# Minibinder substitutions against a DUF2262 domain-containing protein

The target was a DUF2262 domain-containing protein from an unclassified Clostridium.

Target sequence: MLNDLKYFADNTWNQALNIDNKIVEITIQGTKEAPAELYLHLAEKVISDVDNYLYKAQKQLDTWNLAQSCTPQISSFYFGDYGYGNGKDMNGGFTVSFSDSDQHTMHTVKFDMHNIPIGYEMWFA

Starting minibinder: MYRIRIWRDKGEPRTLSAELTTPDGDKIEIWKDDVSDFPEGGDLSDHDSDDVAEFVEMIKEALQ

This is the structural model for those sequences.
């Protein structure tokens, strides 16, 4: 499934997958030599059940009415350590990002190592 | 670009916190809500909070 990962940058590995007829970028933290085994295994597990996690991520956006007047589109998954809180903490797990080009906005839902959504991030102009 | 980050506090008491980061990299702690009735270990979607939606809209409107 994730058998074509190529080194991208900043100790990350990347592969594009077709999910629901959309090209989605999958990025996995590792070293220059290989993706980290922890995050590779997490990615294979999550991607094998991808509809579940897309539903949970979309539910989070819907619950807070953050995309009510637009239709954000899935753009990427990231598996690795991400910034959490006010930048003092790092947390491991994965993120799901949605792009809304009409509003120049990106939404990211952050999941922990137990696949529970624990954080959210929005980028806008 | 601006960034709004919202997260669950991992410590006690359980809270939702929000931070705005400006394009210049300035960070502004904007909001902290006590969610003591929020179940420990529950997911973020358990916060059916109109306050979050209003907060996000208020910030976007103020930055126009």
């Amino acid at each position: 499934m994730l058998n074509d990962l190529k080194y991208f940058a900043d100790n990350t590995w990347n592969q594009a997958l077709n999910i629901d007829n959309k090209i989605v970028e999958i990025t996995i933290q590792g070293t220059k030599e290989a993706p980290a085994e922890l995050y590779l295994h997490l990615a294979e597990k999550v991607i094998s059940d991808v509809d579940n996690y897309l539903y949970k991520a979309q539910k989070q956006l819907d619950t807070w009415n953050l995309a009510q007047s637009c239709t954000p589109q899935i753009s990427s998954f990231y598996f690795g350590d991400y910034g959490y809180g006010n930048g003092k903490d790092m947390n491991g797990g994965f993120t799901v990002s949605f792009s809304d080009s009409d509003q120049h906005t990106m939404h990211t839902v952050k999941f922990d190592m137990h696949n529970i959504p624990i954080g959210y991030e929005m980028w806008f102009a | 670009m601006y960034r709004i980050r919202i997260w669950r506090d991992k410590g006690e008491p359980r809270t939702l916190s929000a931070e705005l980061t400006t394009p210049d990299g300035d960070k502004i702690e904007i909001w902290k809500d006590d969610v003591s009735d929020f179940p420990e270990g529950g997911d973020l979607s358990d916060h059916d909070s109109d306050d979050v939606a209003e907060f996000v809209e208020m910030i976007k409107e103020a930055l126009q």

Every structure and binding outcome described here came from computational prediction, and none was measured.

## The N-terminus, the helix and the loop before it

With Met1Tyr in the binder, binding would probably be unchanged. Met1 lay against the target's Trp123 and Phe124, and tyrosine kept those contacts while also reaching Ala125. The extra reach brought no evident benefit, and the starting design remained the incumbent.

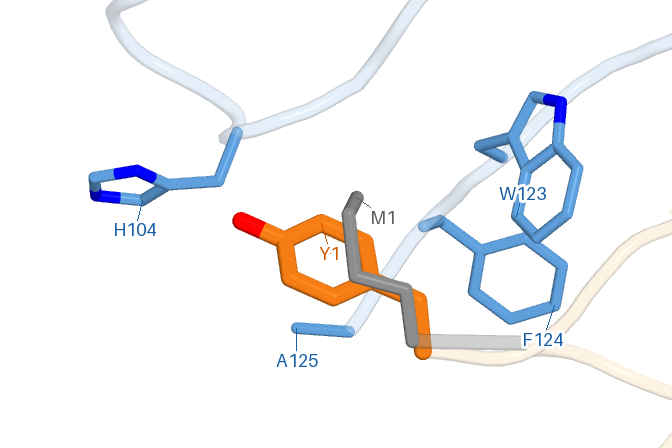
Met1Tyr beside the target's His104, Trp123, Phe124 and Ala125, with the old side chain in gray, the new one in orange and target residues in blue. Each close-up shows one of several predicted models, with close polar atoms joined by dashes; the text counts only contacts that most of the models share.

The Lys60Arg mutant was predicted to bind more strongly and became the incumbent. Both side chains rested on the target's Phe124 from the binder's helix. Arginine's flat guanidinium group may suit an aromatic neighbour better than lysine's amine does. Elsewhere, the binder's Ala53 met the target's Trp64, while its Arg8 and Lys10 lost contacts, so the cause may not have been purely local.

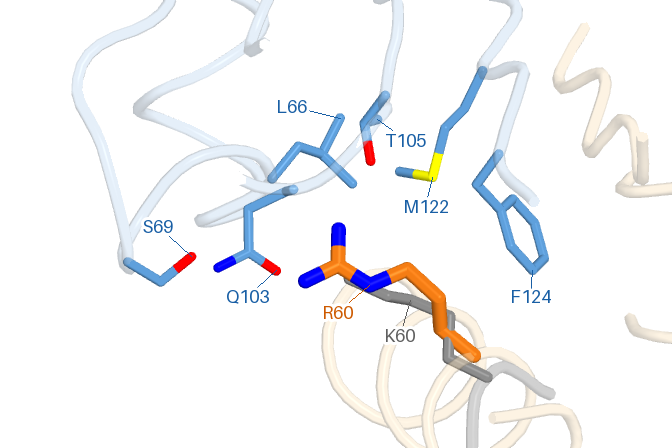
Lys60Arg with target residues including Leu66, Met122 and Phe124.

Computed binding for Ser49Phe was essentially unaltered. This serine in the binder's helix only grazed the target's Trp64, whereas phenylalanine settled against it. However, the binder's Leu16 lost its own contact with Trp64, and other contacts with the target's Asn86 and Gln60 lapsed, possibly cancelling any gain. Ser49 stayed.

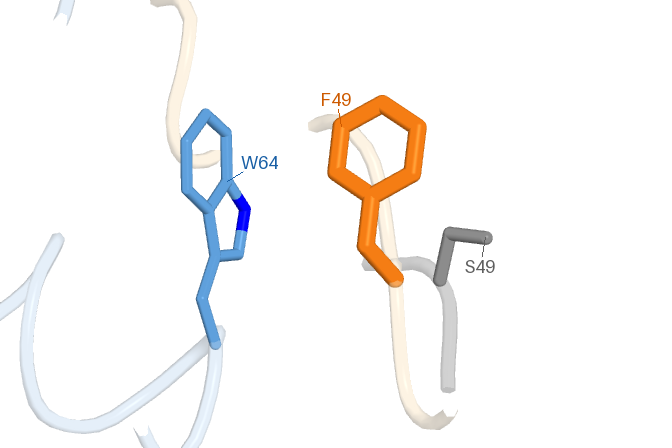
Ser49Phe and the target's Trp64.

When it came to Leu63Met, predicted binding got worse, and leucine was kept. Either residue touched the target's Phe124 from the binder's helix, but in the mutant the binder's Arg60 left that ring for the target's Gln68, and its Ala53 lost the target's Trp64. Branched leucine may have seated the helix better than flexible methionine could.

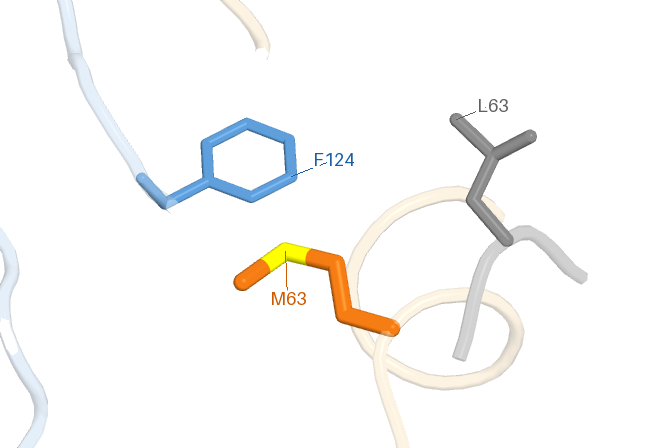
Leu63Met near the target's Phe124, with the old binder laid onto the new pose.

Had Ser45Ala been adopted, binding would probably have stayed the same, so the incumbent stood. In this binder loop, alanine preserved serine's contacts with the target's Lys59 and Gln60. The hydrogen bond to Gln60 came from the binder's backbone, which may explain why the hydroxyl was dispensable.

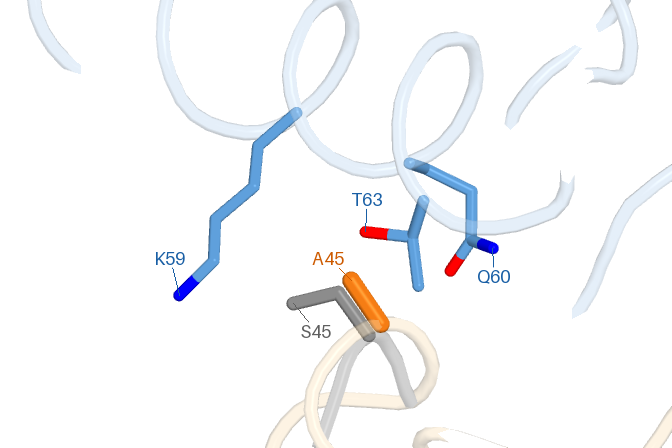
Ser45Ala beside the target's Lys59, Gln60 and Thr63.

## The first strand

The Arg5Glu mutant was expected to bind less strongly and was set aside. The binder's Arg5 formed a salt bridge with the target's Glu121, despite lying near the target's positive Lys110. Glutamate reversed the arrangement, pairing with Lys110 but facing a like charge at Glu121. It also hydrogen-bonded to the target backbone at Gly85 and Asn86, where arginine had bonded only to Gly85. Complementing Glu121 appeared to matter more than satisfying Lys110.

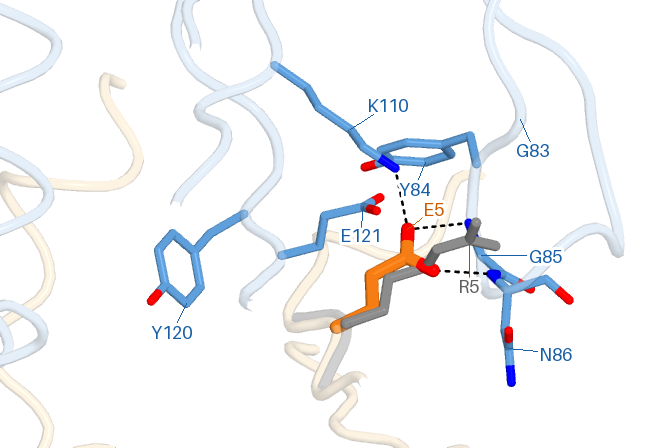
Arg5Glu among target residues including Gly85, Asn86, Lys110 and Glu121.

For Ile6Ser, the calculation gave far weaker binding, and isoleucine stayed. The binder's Ile6 nestled against the target's Trp64 and Tyr120 and made a backbone hydrogen bond with Tyr120. Serine lost all of this, bonding instead through its backbone to the target's Tyr84 as the binder shifted position. A small polar side chain probably could not fill the aromatic site that helped hold the strand in place.

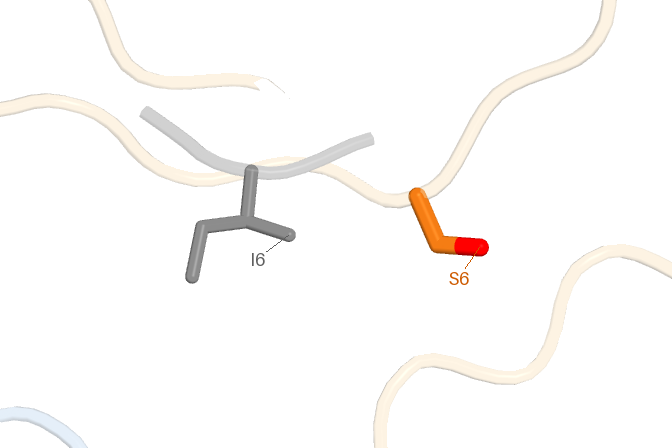
Ile6Ser, with the old binder laid onto the new pose and no target residue close enough to be drawn.

As for Tyr2Leu, modelled binding became much worse, leaving the incumbent in place. Leucine retained the binder's backbone hydrogen bond and side-chain contact with the target's Phe124, but no longer reached Ala125. The binder's Met1 also came away from Phe124. A broad aromatic face may have supported this end of the strand in a way that leucine could not.

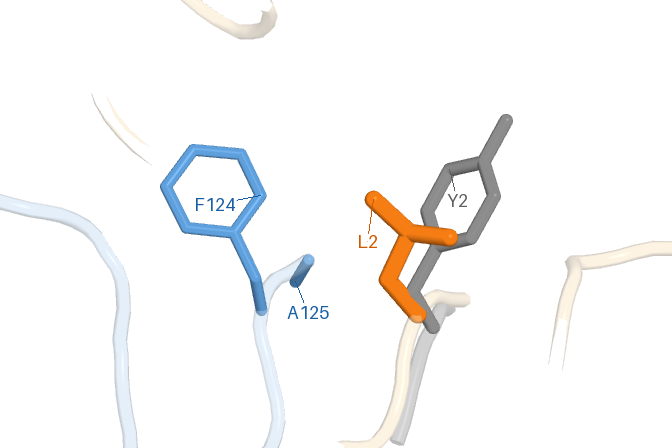
Tyr2Leu beside the target's Phe124 and Ala125.

## The second strand and the charged contacts

With Leu20His, binding would probably be severely compromised, and the substitution was dropped. Neither residue at this position in the binder's second strand touched the target consistently, so direct contacts did not explain the result. The binder's Met1 and Tyr2 lost contacts with the target's Phe124 and Ala125, respectively. A polar ring may have disturbed the binder's own hydrophobic packing.

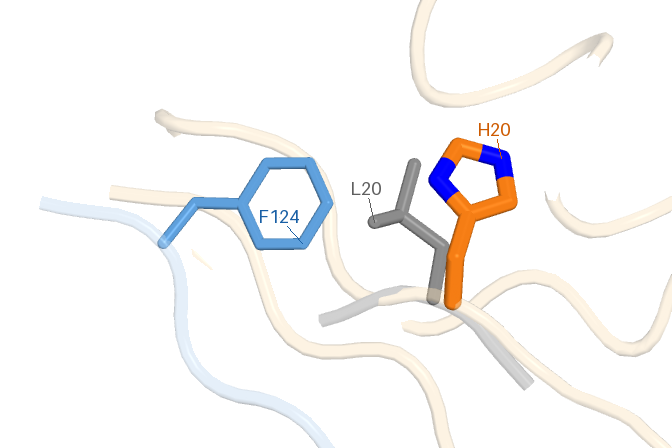
Leu20His and the target's Phe124.

The Asp43Glu mutant was predicted to bind about as strongly as the incumbent and did not replace it. Both acids sat against the target's Pro117 from the binder's loop, and the longer glutamate added a salt bridge with the target's Lys56. Such pairs can contribute little when water competes for both charges, as may have happened here.

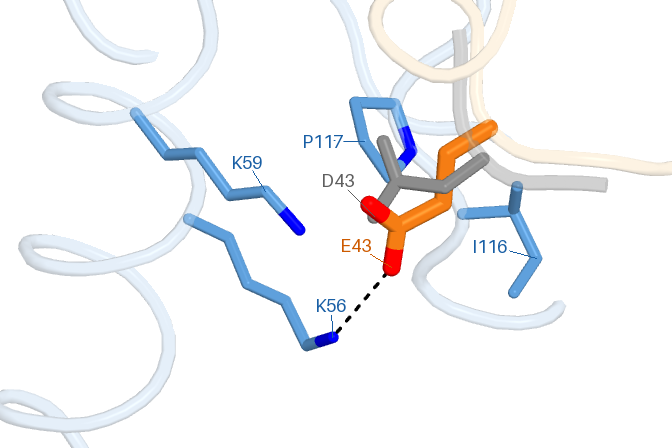
Asp43Glu with the target's Lys56, Lys59, Ile116 and Pro117.

Computed binding for Arg3Lys was weaker, so arginine was retained. In the binder's first strand, Arg3 lay along the target's Trp123 and Glu121 and formed a salt bridge with the latter. Lysine kept only the Trp123 contact. Positive charge alone was apparently insufficient, and arginine's longer reach and broader tip probably let it engage both neighbours.

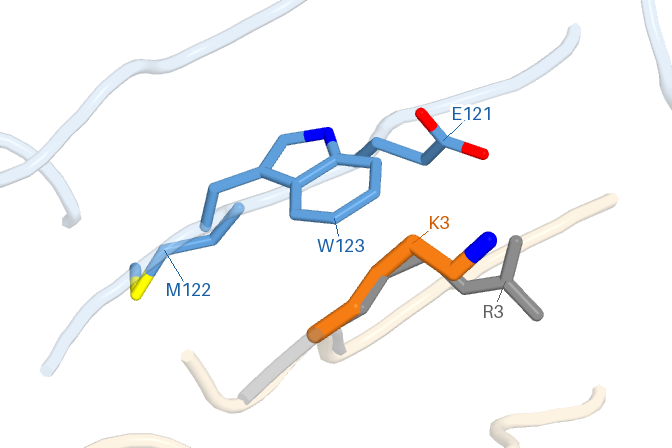
Arg3Lys beside the target's Glu121, Met122 and Trp123.

## The Phe124 contact and the third strand

When it came to Tyr2Trp, predicted binding improved, and this mutant became the incumbent, carrying Arg60 with it. Tryptophan preserved the backbone hydrogen bond and side-chain contact with the target's Phe124. Like leucine, it lost the target's Ala125, which suggested that aromatic surface mattered more than that contact. Other changes may also have contributed: the binder's Ile4 reached the target's Leu66, and its Asp43 engaged the target's Lys59 and Gln60, while binder residues 44 and 45 gave up earlier contacts with Gln60.

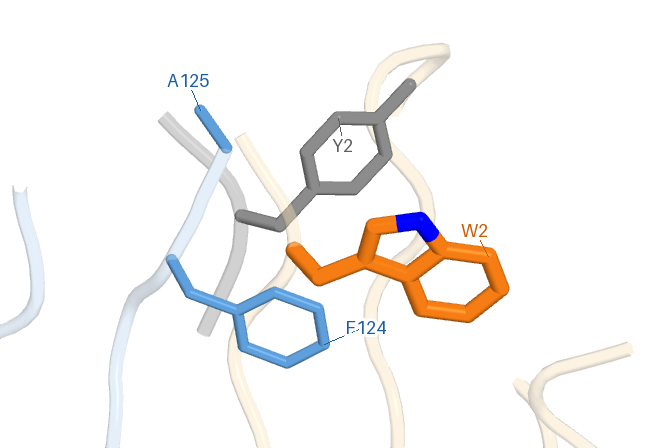
Tyr2Trp beside the target's Phe124 and Ala125.

Had Trp31Ala been adopted, binding would probably have suffered. This position in the binder's third strand had no persistent target contact with either residue. Even so, the mutant lost the links from the binder's Lys10, Asp43 and Ile59 to the target's Asn91, Lys59 and Leu66, respectively, while gaining others. Removing so large a side chain may have loosened the fold, though the contacts left the cause uncertain. Trp31 stayed.

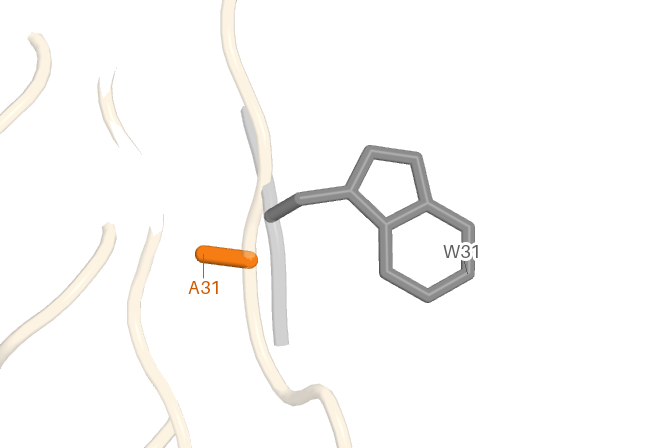
Trp31Ala, with the old binder laid onto the new pose and no target residue near enough to be shown.

## Around the target's Leu66 and Trp64

The Ile4Val mutant was expected to bind about as well as the incumbent, which was kept. In the binder's first strand, Ile4 touched the target's Leu66 and Phe124 and made a backbone hydrogen bond with Met122. The shorter valine gave up only Phe124, so that contact appeared dispensable here.

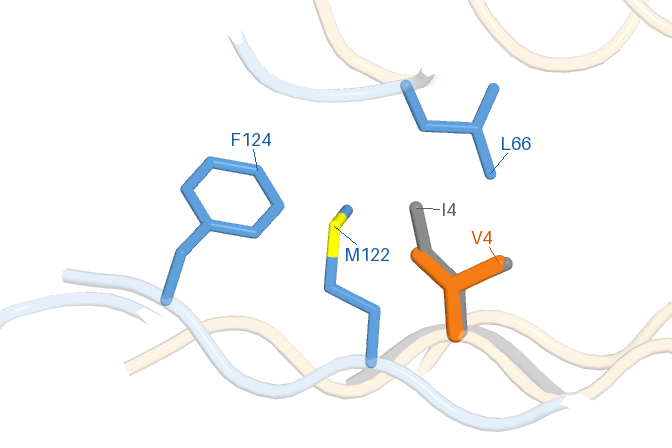
Ile4Val among the target's Leu66, Met122 and Phe124.

For Ile4Thr, the calculation gave weaker binding, and isoleucine again stayed. Threonine made the same contacts as valine, touching the target's Leu66 and keeping the backbone bond with Met122. The two side chains are similar in size and shape, so the likely cost was placing a hydroxyl in nonpolar surroundings.

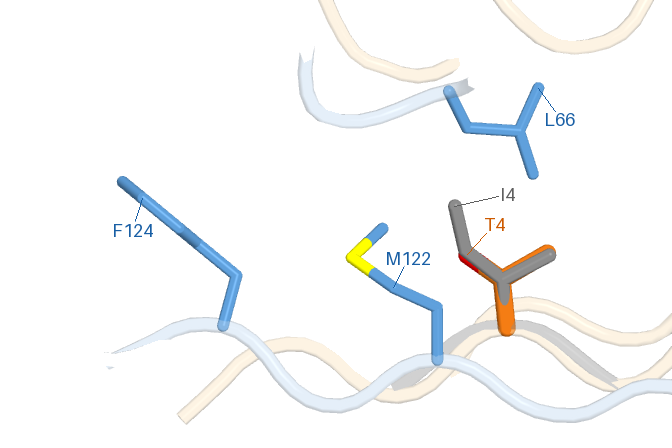
Ile4Thr among the target's Leu66, Met122 and Phe124.

As for Leu44Met, modelled binding got far worse, and the substitution was not kept. From the binder's loop, both residues contacted the target's Trp64, Ile118 and Gly119, but the mutant lacked the backbone hydrogen bond with the target's Pro117. The binder's Lys10 and Ile59 also lost the target's Asn91 and Leu66, respectively. Leucine's branched shape probably positioned the loop for that backbone bond.

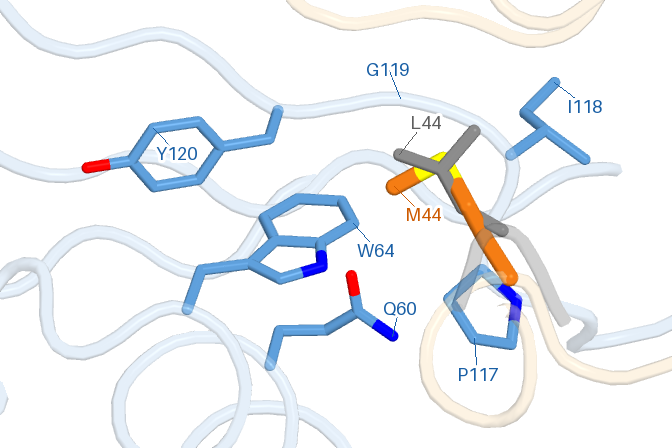
Leu44Met among target residues including Trp64, Pro117, Ile118 and Gly119.

## The interface as a whole

The best design combined Lys60Arg and Tyr2Trp. It was predicted to bind far better than the starting design, and its interface was modelled with confidence.

Final minibinder: MWRIRIWRDKGEPRTLSAELTTPDGDKIEIWKDDVSDFPEGGDLSDHDSDDVAEFVEMIREALQ

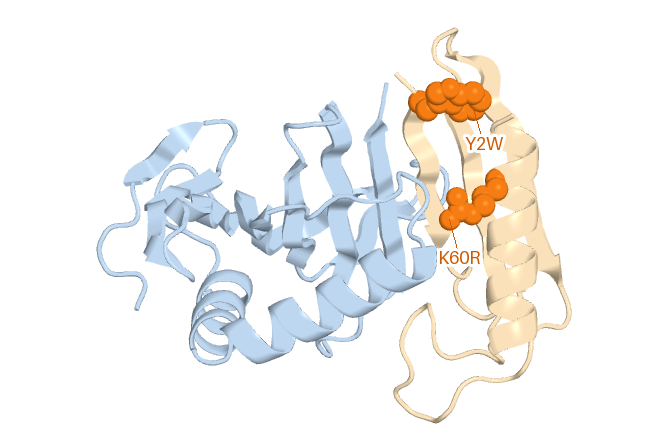
The final complex, with the target in pale blue, the binder in pale orange and the side chains that differ from the start as orange spheres.

The predictions favored a binder whose first strand paired with the target, with backbone hydrogen bonds from binder positions 2, 4 and 6 to the target's Phe124, Met122 and Tyr120. Position 2 did best with a large aromatic, tryptophan ahead of tyrosine and leucine far behind. Position 4 accepted isoleucine or valine, and position 6 favored isoleucine against the target's Trp64 and Tyr120. The small polar residues tried at 4 and 6 were disfavored. Between these positions, arginines at 3 and 5 suited the target's Glu121 better than lysine at 3 or glutamate at 5.

Beyond that strand, the predictions preferred leucine to methionine both at binder position 44, beside the target's Trp64 and Pro117, and at 63, against the target's Phe124. They favored arginine over lysine at binder position 60, although in the final model it hydrogen-bonded to the backbone of the target's Asn65 and no longer rested on Phe124. They also favored keeping the binder's Leu20 and Trp31, probably as structural support. The substitutions tried at binder positions 1, 43, 45 and 49 were tolerated but brought no predicted gain, even when they added a contact.